Mutations in a minibinder against a glutaredoxin family protein

The target was a glutaredoxin family protein from Actinomycetota.

Target sequence: MVVLTRAGCHLCDDAIAIVQAVCAETGDTWATRDIDADPELRRRYTDEVPVTFVDGAQHDYWRVDPSRLRTALTARRR

Starting binder sequence: SIRMIALRLIREAGGDPEAAYRLVKAEVDGYRSAHGKEEAIRLIPRLFRQLQRILAENDGDPELMAMTYAVIDAAVDVHKEVRAQ

In silico complex, binder last:
Amino acid sequence: MVVLTRAGCHLCDDAIAIVQAVCAETGDTWATRDIDADPELRRRYTDEVPVTFVDGAQHDYWRVDPSRLRTALTARRR
Amino acid sequence: SIRMIALRLIREAGGDPEAAYRLVKAEVDGYRSAHGKEEAIRLIPRLFRQLQRILAENDGDPELMAMTYAVIDAAVDVHKEVRAQ
């Protein structure tokens, strides 16, 4: 899964901690992407970061709930 | 101004999640009644942007950060509710 972030973002740090913990439980890989390094991502997502994507589909924005994320990652295996 | 609204919500909620939800919902519901669902939906991201700025400005003040987080969580919940309607 992917998390769109930006530097100096407290909510992004919170989301990363949750994603890291949940992915460690489920065995899924994850990565971050700084929207300020890509003008199209910055333009499109600047008001929504952090944005979480599961399998290329947007999962959530601004906050992430560990239970919802765990369910989404587990469901896609089945 | 949107920033003044954000500061008022933070102060009035006082860090109580239930109070924060009630106050944010009342603000958004009033806007929805006056201007419609679409305008209310557009208000919430602008409010959220100000809340994020306030959070960053007050890095190192745990009480104010906690009060701001309560309003942030309320804004997220209300935004998702309004979009679902």

All structures and outcomes were predicted by a model, and none was measured in the laboratory.

The first design carried F48V, in binder helix 3, and scored far above the starting sequence. Phe48 had rested against the target's Leu11 and Trp62, whereas valine touched only Trp62, and binder Ile44 lost its contact with that tryptophan. A gain despite lost contacts suggested that the phenyl ring had been too bulky for the site. This design became the reference, the basis for further mutation and comparison.

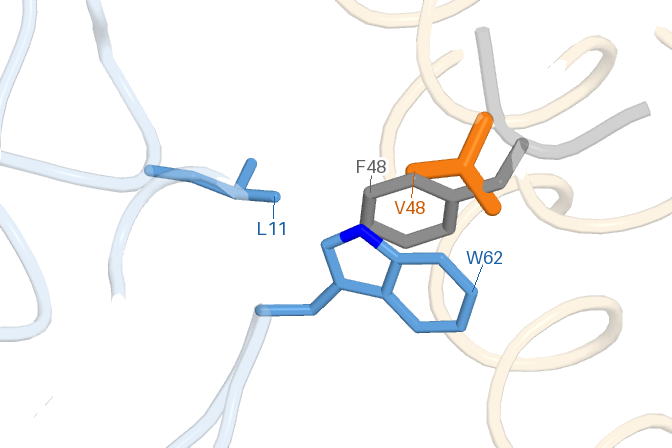
F48V beside target Leu11 and Trp62, with the old side chain in gray, the new one in orange and target residues in blue. These views use one predicted model apiece and draw its polar contacts as dashes; only those that persist from model to model count as bonds in the text.

Adding R46K and L55A in helix 3 made the binder far less likely to bind, by the model, and neither was kept. Lys46 lacked the arginine's marginal contact with target Asp47, and Ala55 only grazed target His10, which leucine had packed against. Binder Asp59 also left His10, and binder Gln52 lost a hydrogen bond to the backbone of target Val49. Reduced packing around His10 may have mattered, but the mutations were not tested separately.

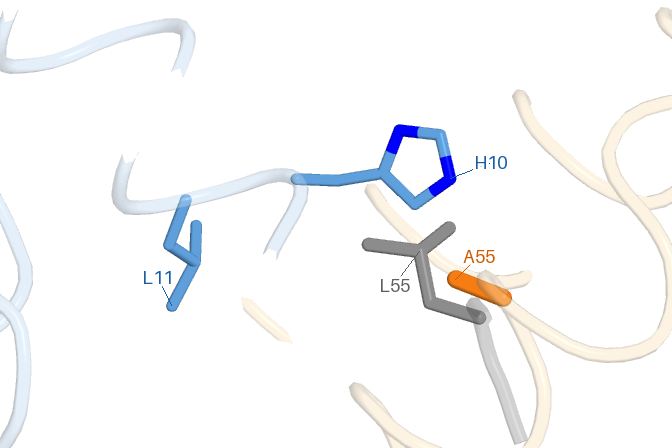
L55A with target His10 and Leu11.

A design combining P45G in helix 3 with R83S in helix 4 scored below the reference. Pro45 had lain against target Trp62, while glycine merely brushed Trp62 and Asp47. Ser83 lost the arginine's faint contact with target Tyr61. Replacing a rigid ring with flexible glycine was a plausible cause, although either mutation could have contributed.

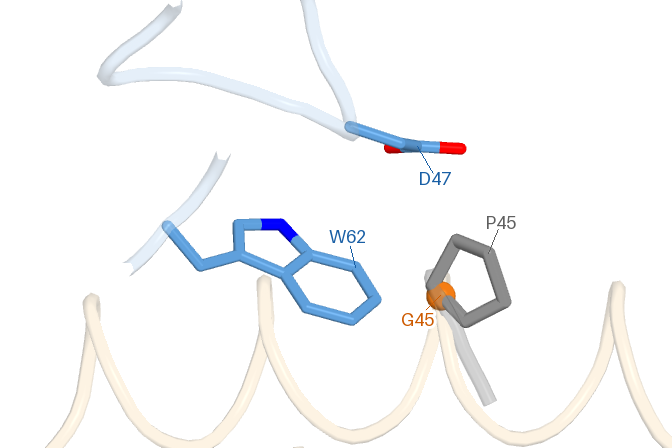
P45G near target Asp47 and Trp62.

The helix 4 pair Y69K and R83E also scored below the reference. Tyr69 had packed against the target's Leu11 and Arg63 and hydrogen-bonded to its Asp14, whereas lysine made only a salt bridge to Asp14. Position 83 remained at the fringe of target Tyr61. The salt bridge may have been a poor substitute for aromatic packing, though the charge reversal at 83 could not be ruled out.

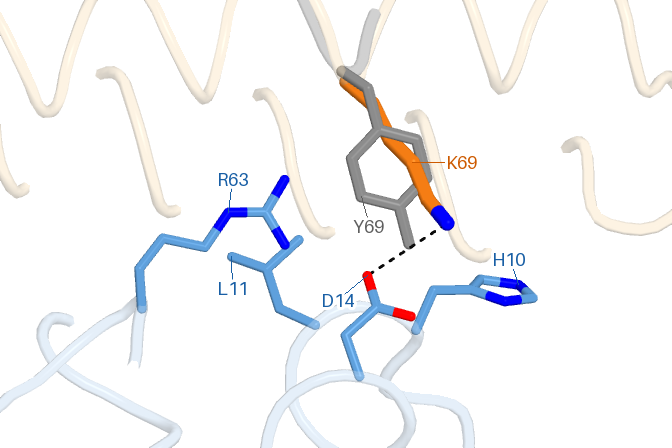
Y69K among target His10, Leu11, Asp14 and Arg63.

With A56D in helix 3 and V76I in helix 4, the binder was more likely to bind, by the model, and both mutations entered the reference. Ala56 had scarcely reached target Gly8 and His10. Aspartate packed against the target's Cys9 and His10 and accepted a hydrogen bond from the His10 backbone, while binder Asp59 lost its packing on that histidine. Ile76 lay on target Trp62, as valine had. The new hydrogen bond and the larger hydrophobic side chain were both possible sources of the gain.

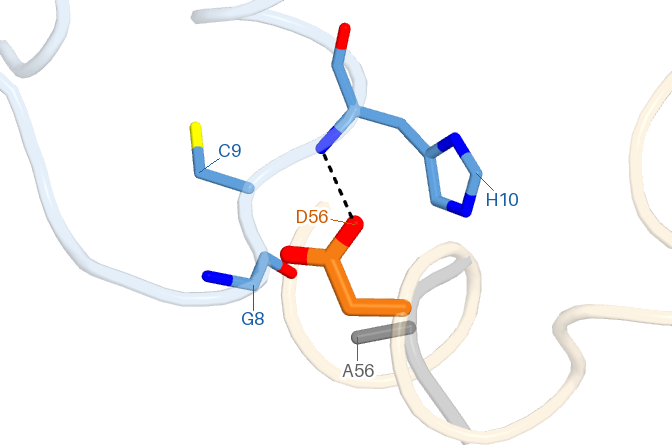
A56D alongside target Gly8, Cys9 and His10.

R49N, in helix 3, scored below this new reference. Arg49 had packed against the target's Asp47 and Arg6, despite the like charge of the latter. Asparagine retained Asp47 and hydrogen-bonded to the backbone of target Thr46, but no longer reached Arg6. The long side chain's packing apparently outweighed any repulsion, and arginine was retained.

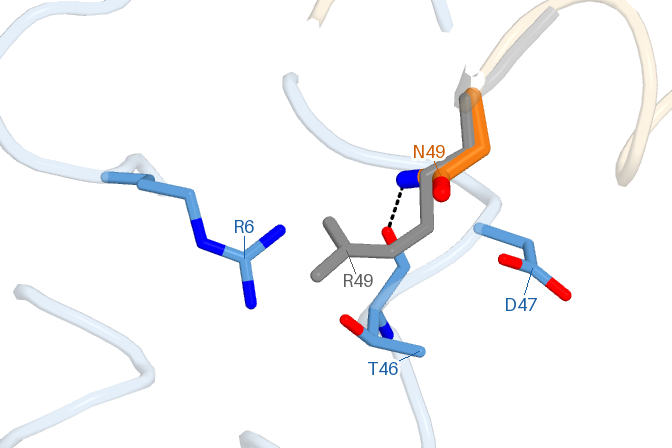
R49N with target Arg6, Thr46 and Asp47.

The P45Y design scored about level with the reference and was not adopted. Tyrosine preserved the proline's contact with target Trp62, extended to the target's Asp47 and Glu48, and hydrogen-bonded to its Tyr61. Elsewhere, binder Asp56 stopped packing against target His10. A broader footprint at position 45 thus brought no net predicted benefit.

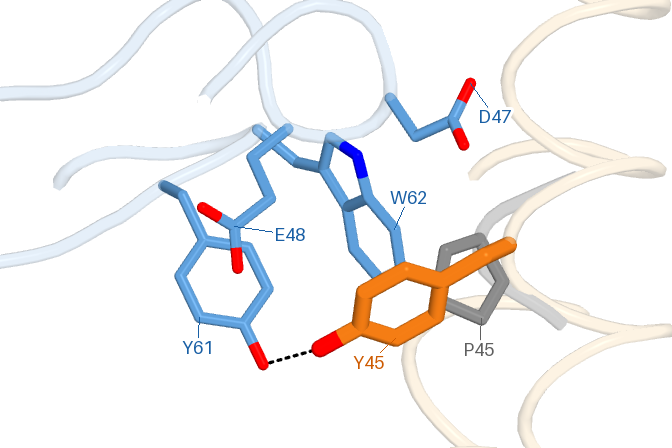
P45Y beside target Asp47, Glu48, Tyr61 and Trp62.

By the model, Q52K in helix 3 left the binder far less likely to bind. Like glutamine, lysine lay against target Leu11 and hydrogen-bonded to the backbone of target Val49, so its contacts did not explain the drop. One possibility was that the site accommodated a charged group less readily than a neutral amide.

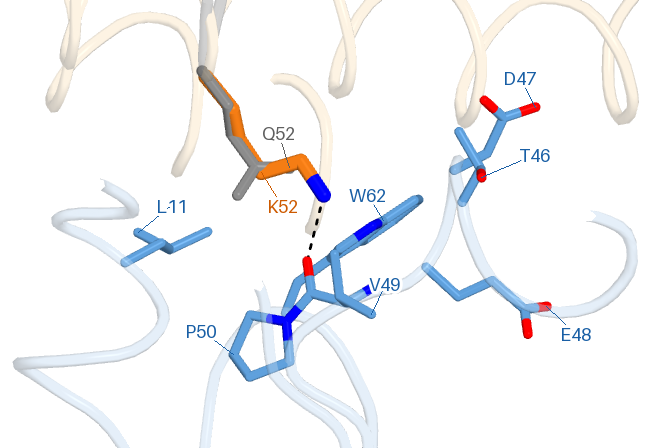
Q52K amid target residues including Leu11, Val49, Pro50 and Trp62.

I72V, in helix 4, scored far below the reference. Valine, one methyl group smaller, still touched target Leu11. Binder Asp56, however, lost its packing on target Cys9 and His10 along with its backbone hydrogen bond, and met target Gly8 instead. The full bulk of isoleucine may therefore have helped seat the binder so that those contacts could form.

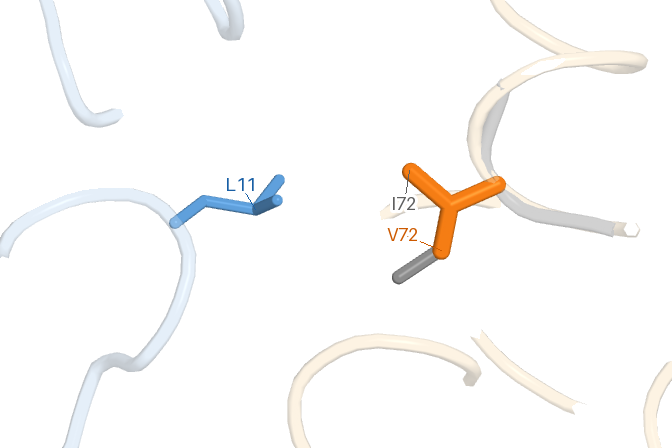
I72V next to target Leu11.

Together, R49S and the helix 4 mutation H79A gave a design that scored far below the reference. Ser49 hydrogen-bonded to target Asp47 but lost the contact with target Arg6. Ala79 still touched target Trp62 but lacked the histidine's packing and hydrogen bond with target Tyr61. New contacts, including a salt bridge from binder Lys80 to target Asp60, evidently did not compensate for shortening both side chains.

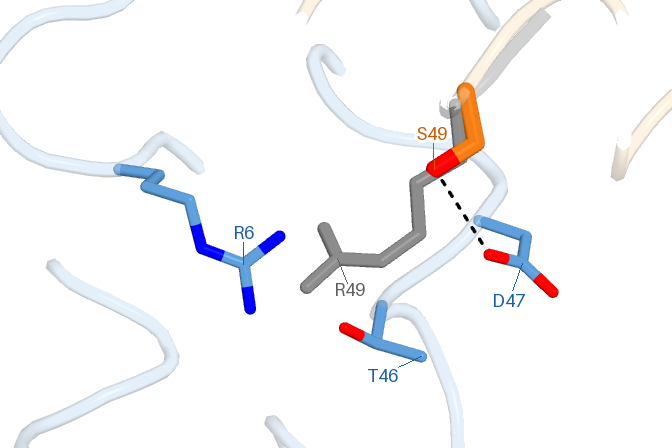
R49S near target Arg6, Thr46 and Asp47.

The model rated the V48G design far less likely to bind than the reference. Glycine hardly reached target Trp62, on which valine had rested, and binder Pro45 and His79 also lost their packing on that ring. Taken with F48V, this suggested that position 48 needed a side chain of intermediate size, with phenylalanine too large and glycine too small.

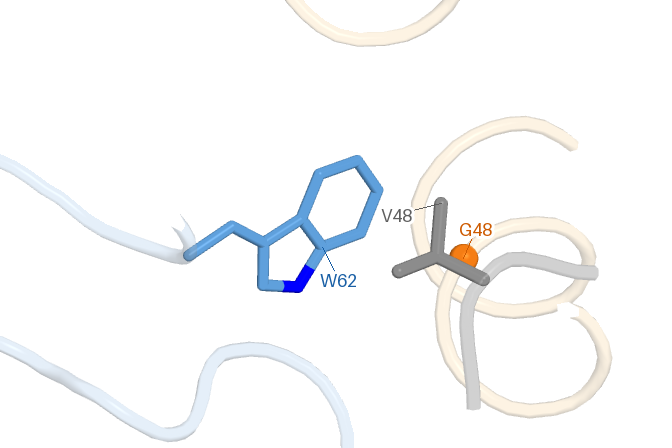
V48G with target Trp62.

H79M left the predicted likelihood of binding essentially unchanged, and the reference stood. Methionine kept the contact with target Trp62 but gave up the histidine's packing and hydrogen bond with target Tyr61, while binder Ile76 gained a contact with target Arg63. The bond to Tyr61 appeared dispensable, perhaps because nonpolar packing made up for it.

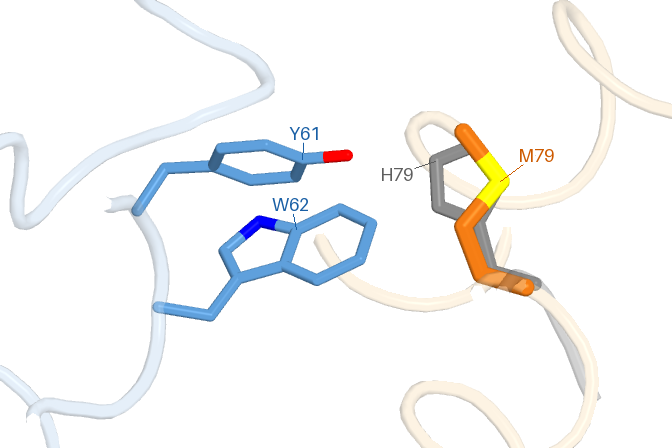
H79M beside target Tyr61 and Trp62.

At the same position, H79N scored above the reference and was carried forward. Asparagine retained the hydrogen bond to target Tyr61 and the contact with target Trp62, without the histidine's packing on Tyr61. Binder Asp56 also ceased to pack against target His10. No new contact accounted for the gain, although a compact amide may have made the hydrogen bond with less crowding.

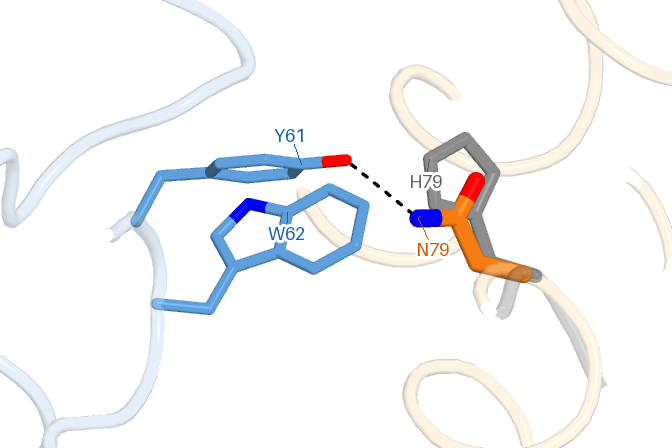
H79N beside target Tyr61 and Trp62.

Against the updated reference, P45A with Q52E was far less likely to bind, by the model. Ala45 still met target Trp62. Glu52 gave up the glutamine's bond to target Val49, packing instead against the target's Cys9 and His10 and bonding to the backbone of its His10 and Leu11. Binder Asp56 lost its own hold on Cys9 and His10, suggesting that the two carboxylates competed for one site. The share due to P45A was unresolved.

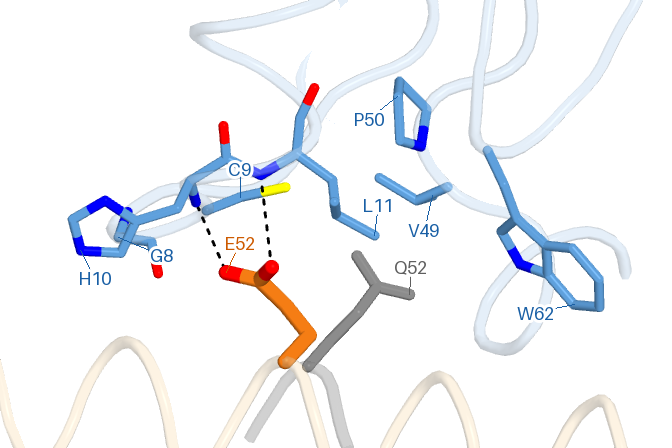
Q52E among target residues including Cys9, His10, Leu11 and Val49.

Pairing Q52K with D73N, in helix 4, produced a design that scored below the reference. Lys52 kept the glutamine's contacts and added a hydrogen bond to the backbone of target Asp47. At position 73, a salt bridge to target Arg63 became a hydrogen bond. Binder Arg49 and Asp77 gained salt bridges to target Asp47 and Arg63, respectively, but binder Lys80 came near the like charge of Arg63. Since Q52K alone had been unfavorable in an earlier reference, the effect of D73N remained unclear.

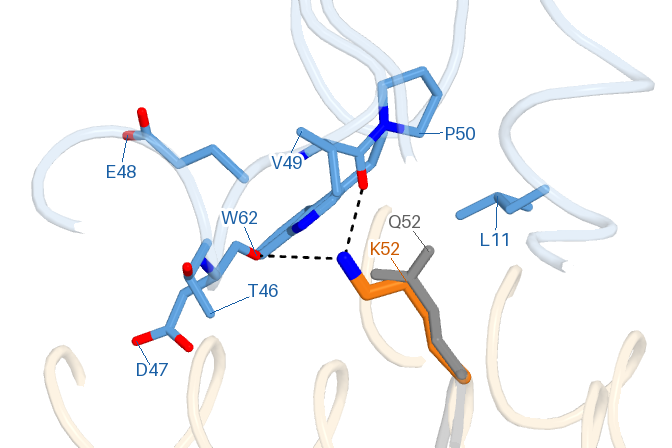
Q52K with target residues including Leu11, Asp47 and Val49.

The combination of P45Y and R49N scored below the reference. Tyr45 again spread over the target's Asp47, Glu48 and Trp62 and bonded to its Tyr61. Asn49 bonded to the backbone of target Thr46 but lost the arginine's packing on target Arg6 and Asp47. The earlier single mutations pointed to R49N as the likelier cause.

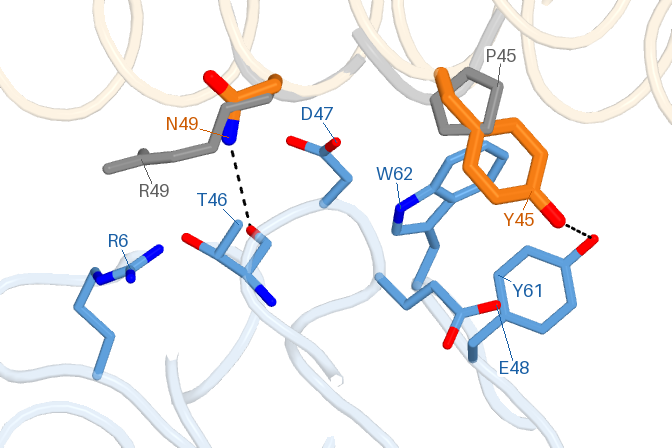
P45Y and R49N with target Arg6, Thr46, Asp47, Glu48, Tyr61 and Trp62.

A design bearing Q52E and D73E was far less likely to bind, by the model. Glu73 maintained the salt bridge to target Arg63. Glu52 stayed on target Leu11 and formed a salt bridge with target Arg6, but lost the bond to target Val49. Binder Asp56 came away from target Cys9 and His10, and Asp59, in a binder loop, lost a hydrogen bond to His10. This fitted a preference for neutral glutamine at 52, although Q52E was never tested alone.

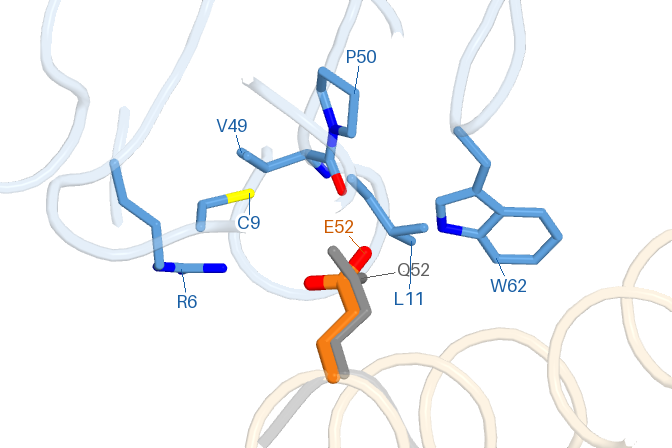
Q52E near target residues including Arg6, Cys9, Leu11 and Val49.

The best design overall carried F48V, A56D, V76I and H79N. It scored far above the starting binder, and its interface was predicted with confidence.

Final binder sequence: SIRMIALRLIREAGGDPEAAYRLVKAEVDGYRSAHGKEEAIRLIPRLVRQLQRILDENDGDPELMAMTYAVIDAAIDVNKEVRAQ

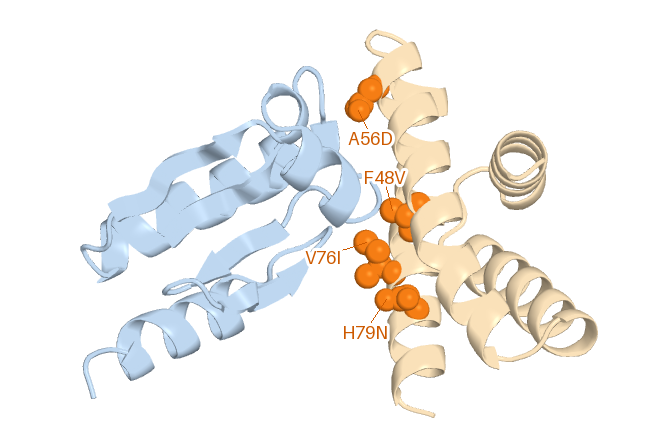
The final complex, with the target in pale blue, the binder in pale orange and side chains that differ from the start as orange spheres.

The predictions favored a binder whose helices 3 and 4 covered the target's Trp62 and Leu11 with closely sized side chains. Trp62 was met by binder Pro45, Ile76 and a small, branched Val48, while a compact Asn79 also hydrogen-bonded to target Tyr61. Leu11 was covered by binder Ile72, by an aromatic Tyr69 bonded to target Asp14, and by a neutral Gln52 bonded to the backbone of target Val49. Around this core, the favored binder placed Leu55 against target His10, Asp56 at that residue's backbone, a long Arg49 across target Arg6 and Asp47, and Asp73 opposite target Arg63.

Tyrosine at binder position 45 and methionine at 79 were tolerated without benefit. The predictions disfavored phenylalanine or glycine at 48, valine at 72, asparagine at 49 and lysine at 52. On the weaker evidence of paired mutations, they also argued against glutamate at 52, lysine at 69 and very small side chains at 45, 49, 55 and 79.